# Mutating an antibody Fv against an RNHCP domain-containing protein

Target, an RNHCP domain-containing protein from Syntrophomonadaceae: MLKPEGVKLSIQCPACKRSSEEYSWTMKTAAMFSIGEDTCPGVLQVMLATLDGEGEYFDGYRMVCPRCHNGVNFDEIQLPAEEEIRAYAEAAGEEYRNLWL

Starting Fv, heavy and light variable domains: VH: EVQLLESGGGLVQPGGSLRLSCAASGITLIPHAIDYWVRQAPGKGLEWIGSIIGSGSTKTYYADSAKGRFTISRDNSKNTLYLQMNSLRAEDTAVYYCARAWLTFGKPRFLWGQGTLVTVSS VL: DIQMTQSPSSLSASVGDRVTITCQASESISSKKLAWYQQKPGKAPKLLIYRASTLQSGVPSRFSGSGSGTDFTLTISSLQPEDFATYYCQQPISTKRKSSTFGGGTKVEIK

Predicted starting complex, target first:
């Protein structure tokens, strides 16, 4: 179990307007889209690549809201503040930052 | 033992068609990567042909020299990338490479195939 | 489309020489979007440098990259026999540009 401890990062669903932790988004997304053998990256990894100007590796990344189960494109979410994302990533650790499910 | 291997090259007349394949072994062609087709005419430099990106609705991008004539696709069940070439011209004569770029632990990685020769001649 | 102009197109050098190859983009590009490749006859290109200045794993430390904006440089500090090859710069695909461009190449030959 790799759930980050001590910090949380919330993402608002553009469809239902409810917020959920990044971890919950990642787990729900992987449950819907992973085809096995670690083929679905975590949402945090996509956020970090985007902030670093290398988001094209994950272009067209789709996510699934853990509450309403709607699929949303990564481009549709309002990203949390960069500082908040980076603090969360540091607390989560390198293994979680590079998680593939 | 991770490899990309192109196949399907050969001799074709101008106006003809050819489909190149790029089979991956030792690695799954995951959709969260950037796949490239790059060609090299005899004695010349490298030329980007196009790329395929995306995990759901894939996006393809083409060099001007390829637009309207070439189509890139992937078949995950066969672990294979394709280049469909139509309306071939003499200037399309080249070695065609496939390549894959992906992030692992925040670092880009590149893998190239060995290339397949396409000759367009009457 | 960006034009990538490499200089020189060829050069002759001896083992032990310091070699400098330049790549000029027709417009400013991010330093994260510049790569250098080595290609030997009959072989596929091999990535040397990514993000303008970061060495790929397994590449000898005599290779280095520098530059920003429009002007980028690949340097070989002490040329070795295995370094005689053709070198290419590349602007890889990105969401902003949606294309990629290679430089024309620089052939490094034995003097």
């Amino acid at each position: 179990m790799l759930k980050p401890e001590g910090v949380k990062l919330s993402i608002q669903c553009p469809a239902c307007k409810r917020s959920s932790e990044e971890y919950s988004w990642t787990m729900k997304t992987a449950a819907m889209f992973s085809i096995g053998e670690d083929t679905c990256p975590g949402v945090l990894q996509v956020m970090l690549a985007t902030l670093d100007g290398e988001g094209e590796y994950f272009d067209g990344y789709r996510m699934v809201c853990p509450r309403c189960h709607n699929g949303v494109n990564f481009d549709e979410i309002q990203l949390p503040a960069e500082e908040e994302i980076r603090a969360y990533a540091e607390a989560a650790g390198e293994e979680y930052r590079n998680l593939w499910l | 033992e991770v490899q990309l291997l192109e196949s399907g090259g050969g001799l074709v007349q101008p106006g003809g068609s050819l489909r190149l394949s790029c089979a991956a072994s030792g690695i799954t062609l995951i959709p969260h990567a950037i796949d490239y087709w790059v060609r090299q005419a005899p004695g010349k430099g490298l030329e980007w042909i196009g790329s395929i990106i995306g995990s759901g609705s894939t996006k393809t991008y083409y060099a001007d020299s390829a637009k309207g004539r070439f189509t890139i696709s992937r078949d995950n069940s066969k672990n294979t990338l394709y280049l469909q070439m139509n309306s071939l011209r003499a200037e399309d004569t080249a070695v065609y490479y496939c390549a894959r770029a992906w992030l692992t632990f925040g670092k880009p990685r590149f893998l190239w195939g060995q290339g397949t020769l396409v000759t367009v001649s009457s | 489309d960006i034009q990538m102009t490499q200089s020189p197109s060829s050069l002759s050098a001896s083992v032990g020489d310091r070699v400098t190859i330049t790549c000029q983009a027709s417009e400013s590009i991010s330093s994260k979007k510049l790569a250098w490749y080595q290609q030997k006859p009959g072989k596929a290109p091999k990535l040397l440098i990514y993000r303008a200045s970061t060495l790929q794993s397994g590449v000898p430390s005599r290779f280095s990259g520098s530059g920003s904006g429009t002007d980028f440089t690949l340097t070989i500090s002490s040329l070795q026999p295995e370094d005689f090859a053709t070198y290419y710069c590349q602007q890889p695909i990105s969401t902003k540009r949606k294309s990629s461009t290679f430089g024309g190449g620089t052939k490094v030959e034995i003097k």

The target site combined acidic residues (Asp38, Asp52, Glu54, Glu56, Asp59) with aromatic ones (Tyr57, Phe58, Tyr61, Trp100). Target Glu56, Tyr57, Phe58 and Asn98 lay in helices, while Pro41, Asp59, Gly60, Tyr61 and Trp100 lay in loops.

None of these binders was made or assayed, so all structures and binding effects are predictions. Each design was built on the best one so far, the incumbent. Numbering is sequential along each chain and follows no antibody scheme.

## 1. Heavy Ile30 to Pro and Ile34 to Thr

With these CDR-H1 mutations, predicted binding deteriorated relative to the starting Fv. Heavy Ile30 had rested against target Trp100, and heavy Ile34 against target Glu56 and Tyr57. The variant could not be placed reliably. Proline restricts the backbone and threonine offers less nonpolar surface, so either could have been responsible.

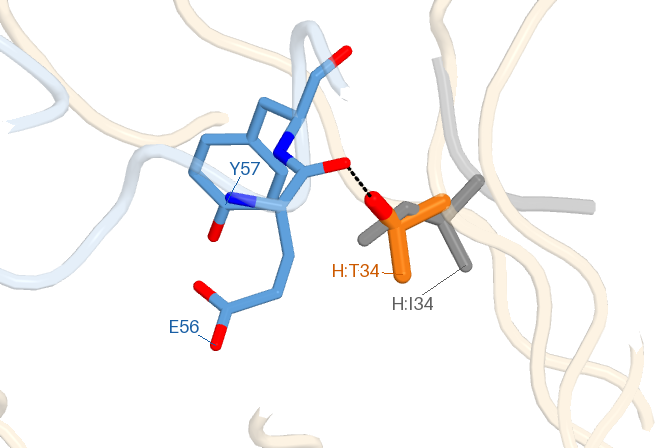
Heavy Ile34 to Thr beside target Glu56 and Tyr57, with the old side chain gray, the new one orange and target residues blue. Dashes in these pictures mark polar contacts in a single prediction; the text follows the consensus of the predictions, so the two can differ.

## 2. Heavy Ile34 to Trp

This mutation amounted to a large downgrade in modelled binding, and no dependable binding arrangement emerged. Tryptophan is hydrophobic but much bulkier than isoleucine, which suggested that the space beside target Glu56 and Tyr57 was limited.

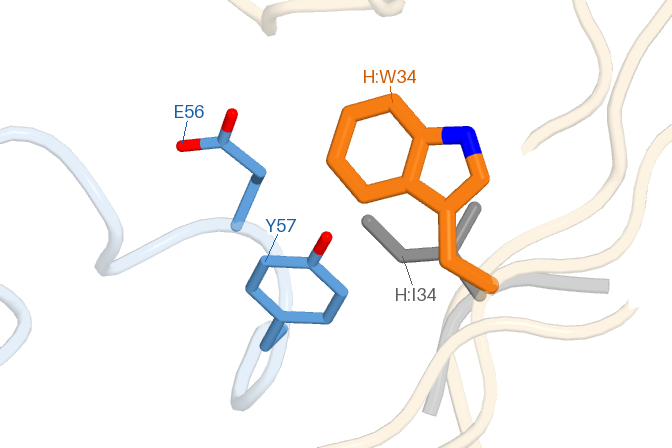
Heavy Ile34 to Trp beside target Glu56 and Tyr57.

## 3. Heavy Ile34 to Thr and Ser55 to Thr

For this pair, the model expected binding to fall sharply. Heavy Ser55, in CDR-H2, had only grazed target Asp59, Gly60 and Tyr61, whereas heavy Ile34 had been seated against target Glu56 and Tyr57. Losing isoleucine seemed the likelier cause, but the variant's placement was uncertain and the effects were not separated. The starting Fv remained the incumbent.

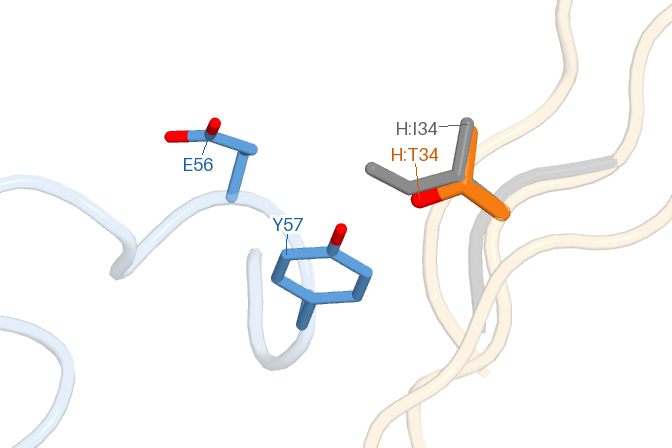
Heavy Ile34 to Thr, laid onto the earlier design's pose, with target Glu56 and Tyr57.

## 4. Heavy Ile53 to Leu and Phe105 to Arg

Relative to the incumbent, predicted binding improved. Heavy Leu53 in CDR-H2 lay against target Asp59, and heavy Arg105 in CDR-H3 against target Asn98, as their predecessors had. Heavy Ser57 gained a hydrogen bond to target Asp59. Leucine's different branching may have let its loop settle, or arginine may have suited the acidic surface. Both mutations were carried forward.

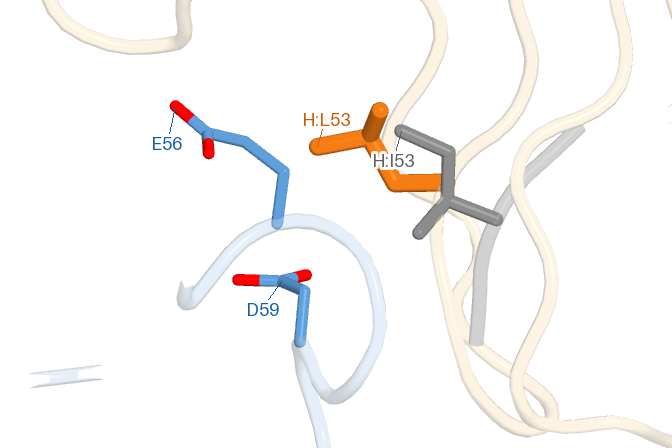
Heavy Ile53 to Leu with target Glu56 and Asp59.

## 5. Heavy Ala33 to Pro, Gly54 to Asn and Arg105 to Tyr

This set was a downgrade to computed binding and was dropped. Heavy Tyr105 reached target Glu94 as well as Asn98, and heavy Pro31 met target Trp100. However, heavy Pro33 and Asn54 made no lasting contact where the old residues had brushed the target, and heavy Ser57 lost its hydrogen bond to target Asp59. The added packing apparently did not offset the lost bond, lost charge or altered loops.

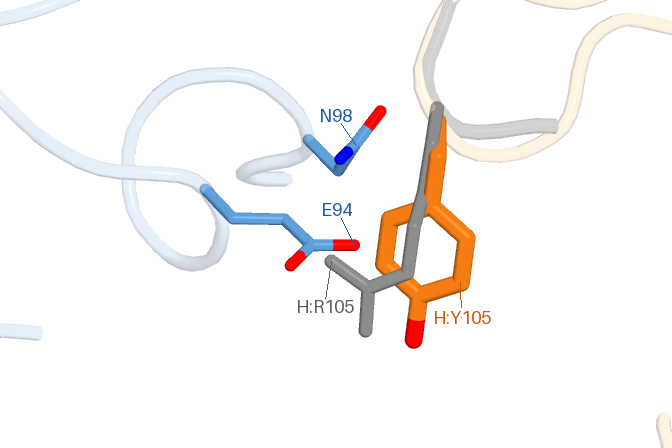
Heavy Arg105 to Tyr with target Glu94 and Asn98, the old binder laid onto the new pose.

## 6. Heavy His32 to Ile and Ser55 to Val, light Arg51 to Tyr

For these mutations, binding was expected to fall, and the incumbent stayed. Heavy Ile32 kept histidine's contacts with target Pro41 and Phe58 but missed Trp100. Heavy Val55 preserved a main-chain hydrogen bond with target Asp59. In CDR-L2, light Tyr51 replaced a salt bridge to target Glu54 with a hydrogen bond and packing. Losing either the aromatic contact or the charge pair could explain the decline.

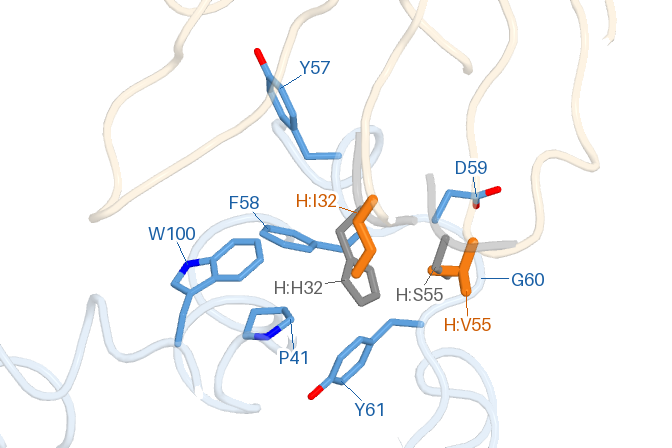
Heavy His32 to Ile and Ser55 to Val, with target residues including Pro41, Phe58, Asp59 and Trp100.

## 7. Heavy Leu53 to Ile, Ser57 to Lys and Gly106 to Pro

Predicted binding deteriorated severely against the incumbent, and the complex had no trustworthy geometry. Heavy Ser57 had hydrogen-bonded to target Asp59, and the backbone of heavy Gly106 to target Asn98. Lysine may have been too long despite its favorable charge, and proline lacks both glycine's flexibility and its amide hydrogen. Heavy Ile53 was less suspect, having sat against target Asp59 in the starting Fv.

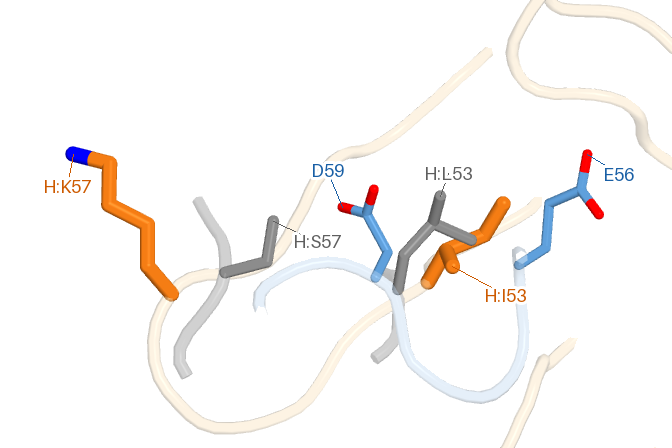
Heavy Leu53 to Ile and Ser57 to Lys with target Glu56 and Asp59.

## 8. Heavy Ser57 to Asp, light Arg51 to Asp

These aspartates were a major downgrade to modelled binding, leaving the Fv's position unresolved. Heavy Ser57 had hydrogen-bonded to target Asp59, and light Arg51 had formed a salt bridge with target Glu54. Each mutation put a negative charge where the partner was already negative, making repulsion a plausible explanation.

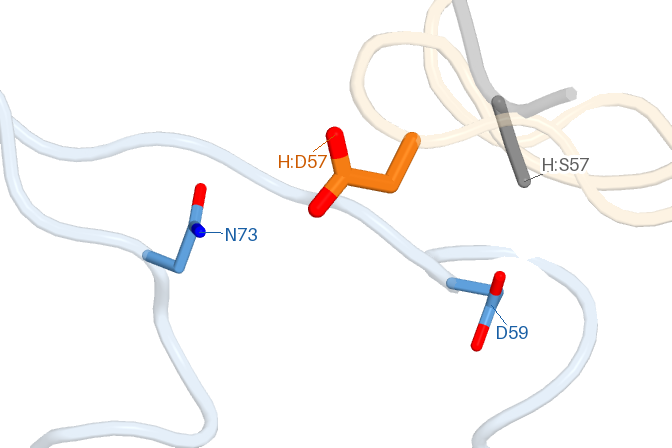
Heavy Ser57 to Asp, laid onto the earlier design's pose, with target Asp59 and Asn73.

## 9. Heavy Ala33 to Arg

For this CDR-H1 mutation, the model expected binding to rise. Alanine had only skimmed target Tyr57, whereas heavy Arg33 formed a backbone-to-backbone hydrogen bond with it. Heavy Arg105 gained a salt bridge to target Asp38 and light Lys32 met target Glu54, although heavy His32 left target Trp100. Since its own bond used the main chain, the new arginine may have helped through loop position or overall charge. This design became the incumbent.

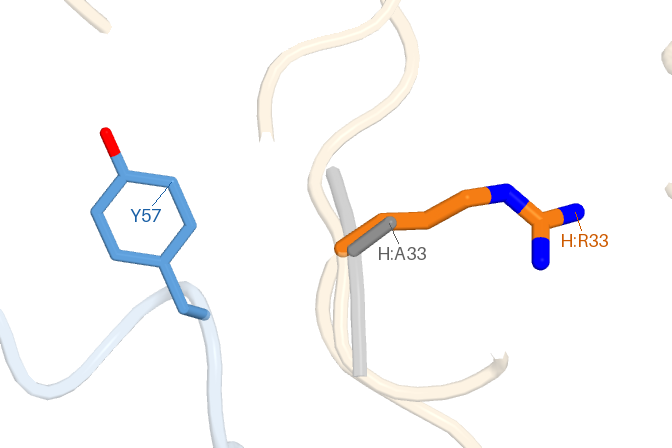
Heavy Ala33 to Arg beside target Tyr57.

## 10. Heavy Ile34 to Thr, light Lys33 to Tyr

Compared with the new incumbent, computed binding deteriorated greatly, and no reliable complex was obtained. Both original residues had engaged target Glu56, heavy Ile34 by packing and light Lys33, in CDR-L1, by a salt bridge. The pair probably weakened the hold on that glutamate, although each mutation's share was unknown.

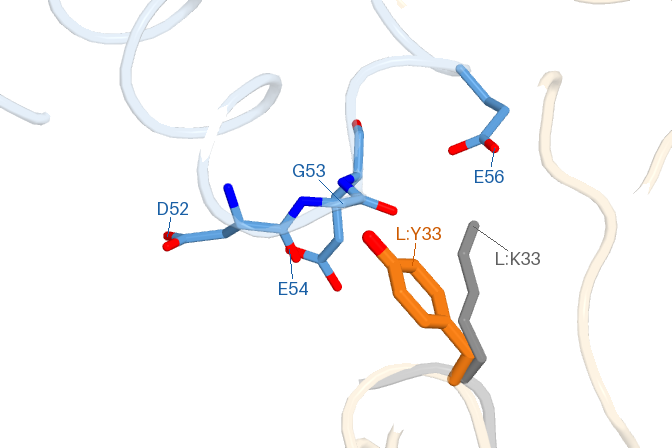
Light Lys33 to Tyr, laid onto the earlier design's pose, with target Asp52, Gly53, Glu54 and Glu56.

## 11. Light Lys32 to Leu and Ser94 to Arg

This pair counted as a predicted downgrade and was not kept. Light Lys32 had lain against target Glu54, while leucine met target Asp52 instead. In CDR-L3, light Arg94 stayed as marginal to target Glu56 as serine had been, and light Thr95 lost its hydrogen bond to that residue. Heavy His32 regained target Trp100. The relocated positive charge found no salt bridge, suggesting that placement mattered as well as net charge.

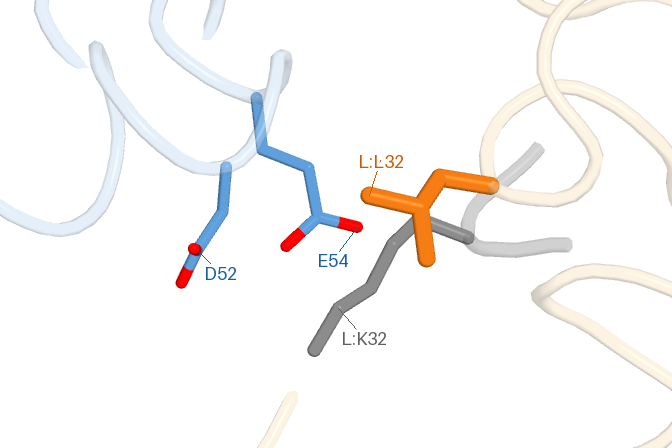
Light Lys32 to Leu with target Asp52 and Glu54.

## 12. Heavy Thr58 to Ile and Pro108 to Ile, light Ile93 to Phe

For this combination, binding was expected to rise. Heavy Ile108 in CDR-H3 settled against target Tyr57, and light Phe93 in CDR-L3 against target Glu56, where the old residues had hardly reached. Heavy position 58 had no persistent contact before or after.

Heavy Ser55 gained hydrogen bonds to the backbone of target Asp59 and Gly60, while heavy Ser57 and light Thr95 lost theirs to target Asp59 and Glu56, respectively. The larger nonpolar side chains plausibly filled gaps around the target helix. All three mutations were carried forward.

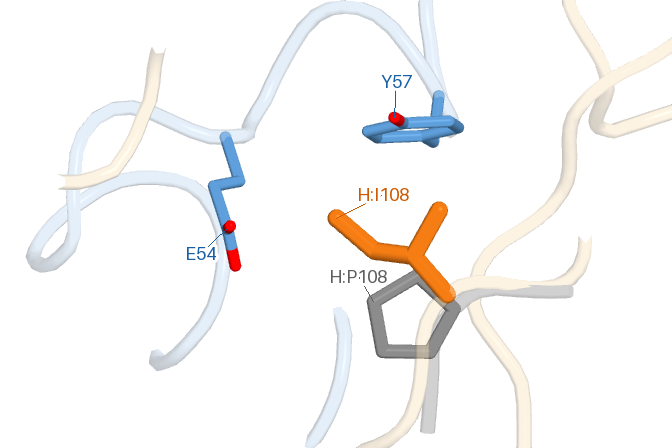
Heavy Pro108 to Ile with target Glu54 and Tyr57.

## 13. Heavy Lys59 to Ser, light Phe93 to Leu

Relative to the incumbent, predicted binding persisted roughly unchanged. Heavy Ser59 offered target Asp59 a hydrogen bond in place of lysine's salt bridge, and light Leu93 scarcely reached target Glu56. Heavy Arg33 and Ser55 also lost hydrogen bonds. New ones, from heavy Gly56 to target Gly60 and light Thr95 to target Glu56, may have compensated. Neither mutation was adopted.

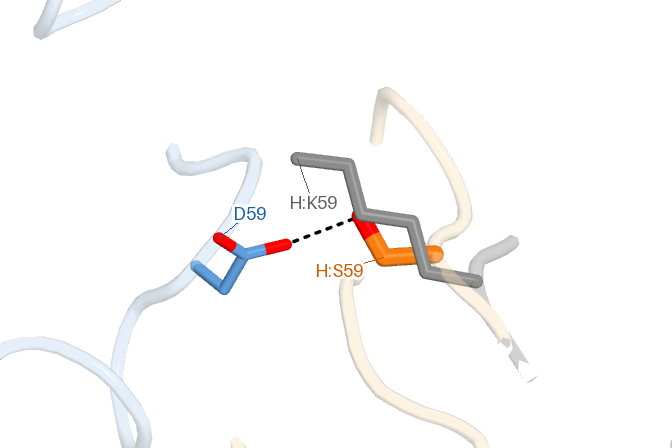
Heavy Lys59 to Ser beside target Asp59.

## 14. Heavy Ser55 to Ala

This mutation was essentially neutral for modelled binding, and the incumbent stood. Alanine gave up the hydroxyl's hydrogen bonds to the backbone of target Asp59 and Gly60 but kept the main-chain bond with target Asp59. The hydroxyl apparently added little, perhaps because water could satisfy the same groups.

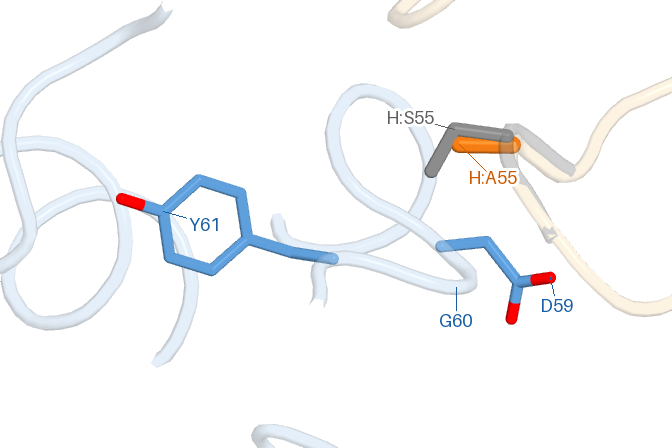
Heavy Ser55 to Ala with target Asp59, Gly60 and Tyr61.

## 15. Heavy Leu29 to Ser and Ile30 to Gly

For these CDR-H1 mutations, the model expected binding to hold about level. Heavy position 29 remained at the fringe near target Ile35, and heavy Gly30 lost isoleucine's contact with target Trp100. Some CDR-H3 packing also disappeared, including heavy Ile108 on target Tyr57, while heavy Thr28 met target Thr39. The contacts did not readily explain why the losses cost so little. The incumbent was retained.

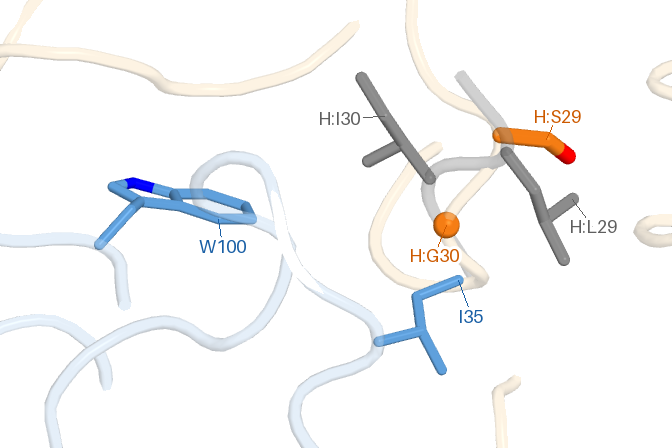
Heavy Leu29 to Ser and Ile30 to Gly with target Ile35 and Trp100.

## 16. Heavy Arg105 to Phe and Ile108 to Pro

With these reversions, predicted binding deteriorated. Heavy Pro108 largely withdrew from target Tyr57, and heavy Leu103 and Thr104 lost their packing against target Glu54 and Trp100, respectively. Heavy Arg105 had by then made only glancing contacts, including target Asp38 and Asn98, and phenylalanine just brushed the latter. The result supported keeping arginine and isoleucine without showing which mattered more.

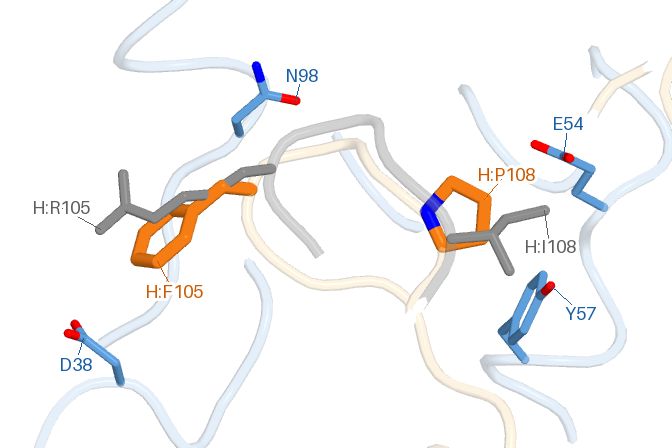
Heavy Arg105 to Phe and Ile108 to Pro with target Asp38, Glu54, Tyr57 and Asn98.

## 17. Heavy Ser55 to Pro and Gly56 to Pro

These CDR-H2 prolines were an upgrade to predicted binding. Heavy Pro55 had no stable target contact, giving up serine's hydrogen bonds, but heavy Pro56 pressed against target Gly60, which glycine had only grazed. Heavy Ser57 regained its hydrogen bond to target Asp59 and packed there too, while heavy Leu53 and light Thr95 lost contacts with target Glu56. A stiffer loop may have held heavy Ser57 in a useful position. Both mutations were kept.

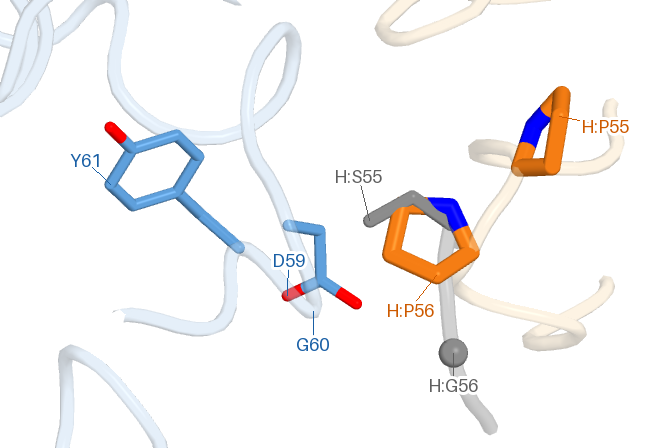
Heavy Ser55 to Pro and Gly56 to Pro with target Asp59, Gly60 and Tyr61.

## The resulting Fv

Design 17 was the best overall: VH: EVQLLESGGGLVQPGGSLRLSCAASGITLIPHRIDYWVRQAPGKGLEWIGSILGPPSIKTYYADSAKGRFTISRDNSKNTLYLQMNSLRAEDTAVYYCARAWLTRGKIRFLWGQGTLVTVSS VL: DIQMTQSPSSLSASVGDRVTITCQASESISSKKLAWYQQKPGKAPKLLIYRASTLQSGVPSRFSGSGSGTDFTLTISSLQPEDFATYYCQQPFSTKRKSSTFGGGTKVEIK

Its predicted binding was far better than that of the starting Fv, and its interface was modelled with confidence. It carried heavy Ala33 to Arg, Ile53 to Leu, Ser55 to Pro, Gly56 to Pro, Thr58 to Ile, Phe105 to Arg and Pro108 to Ile, plus light Ile93 to Phe.

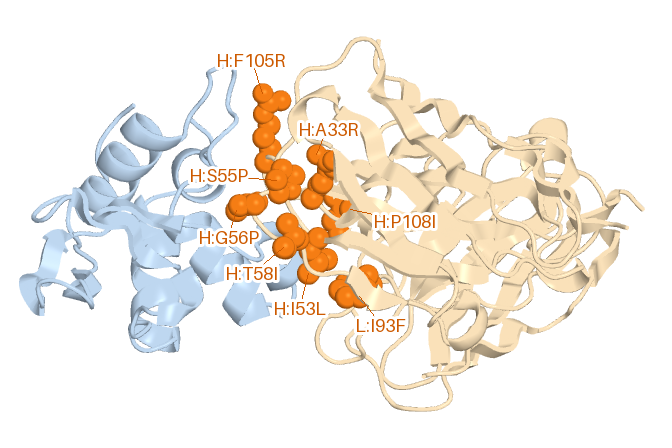
The final complex, with the target pale blue, the binder pale orange and side chains that differ from the start as orange spheres.

## What this target wants from a binder

The predictions favored well-fitted nonpolar side chains around target Glu56, Tyr57 and Phe58, supplied by heavy Ile34, Leu103 and Ile108 and light Phe93. Heavy His32 lay against target Pro41 and the neighboring aromatics. Heavy Arg33, bonded through its backbone to target Tyr57, was the only improvement traced to a single mutation.

Around that core, the favored designs had basic residues facing acids: light Lys32 and Arg51 at target Glu54, light Lys33 at target Glu56, and heavy Lys59, which appeared more replaceable, at target Asp59. They kept a small hydrogen-bond donor at heavy 57, best alongside prolines at heavy 55 and 56, and had heavy Arg105 beside the Gly106 that bonded to target Asn98.

The predictions argued against tryptophan at heavy 34. With less certainty, because the mutations came in groups, they also disfavored threonine there, acids facing target Glu54 or Asp59, removal of those light-chain positive charges, and proline at heavy 33 or 106. The side chains at heavy 29 and 30 and the hydroxyl at heavy 55 appeared dispensable.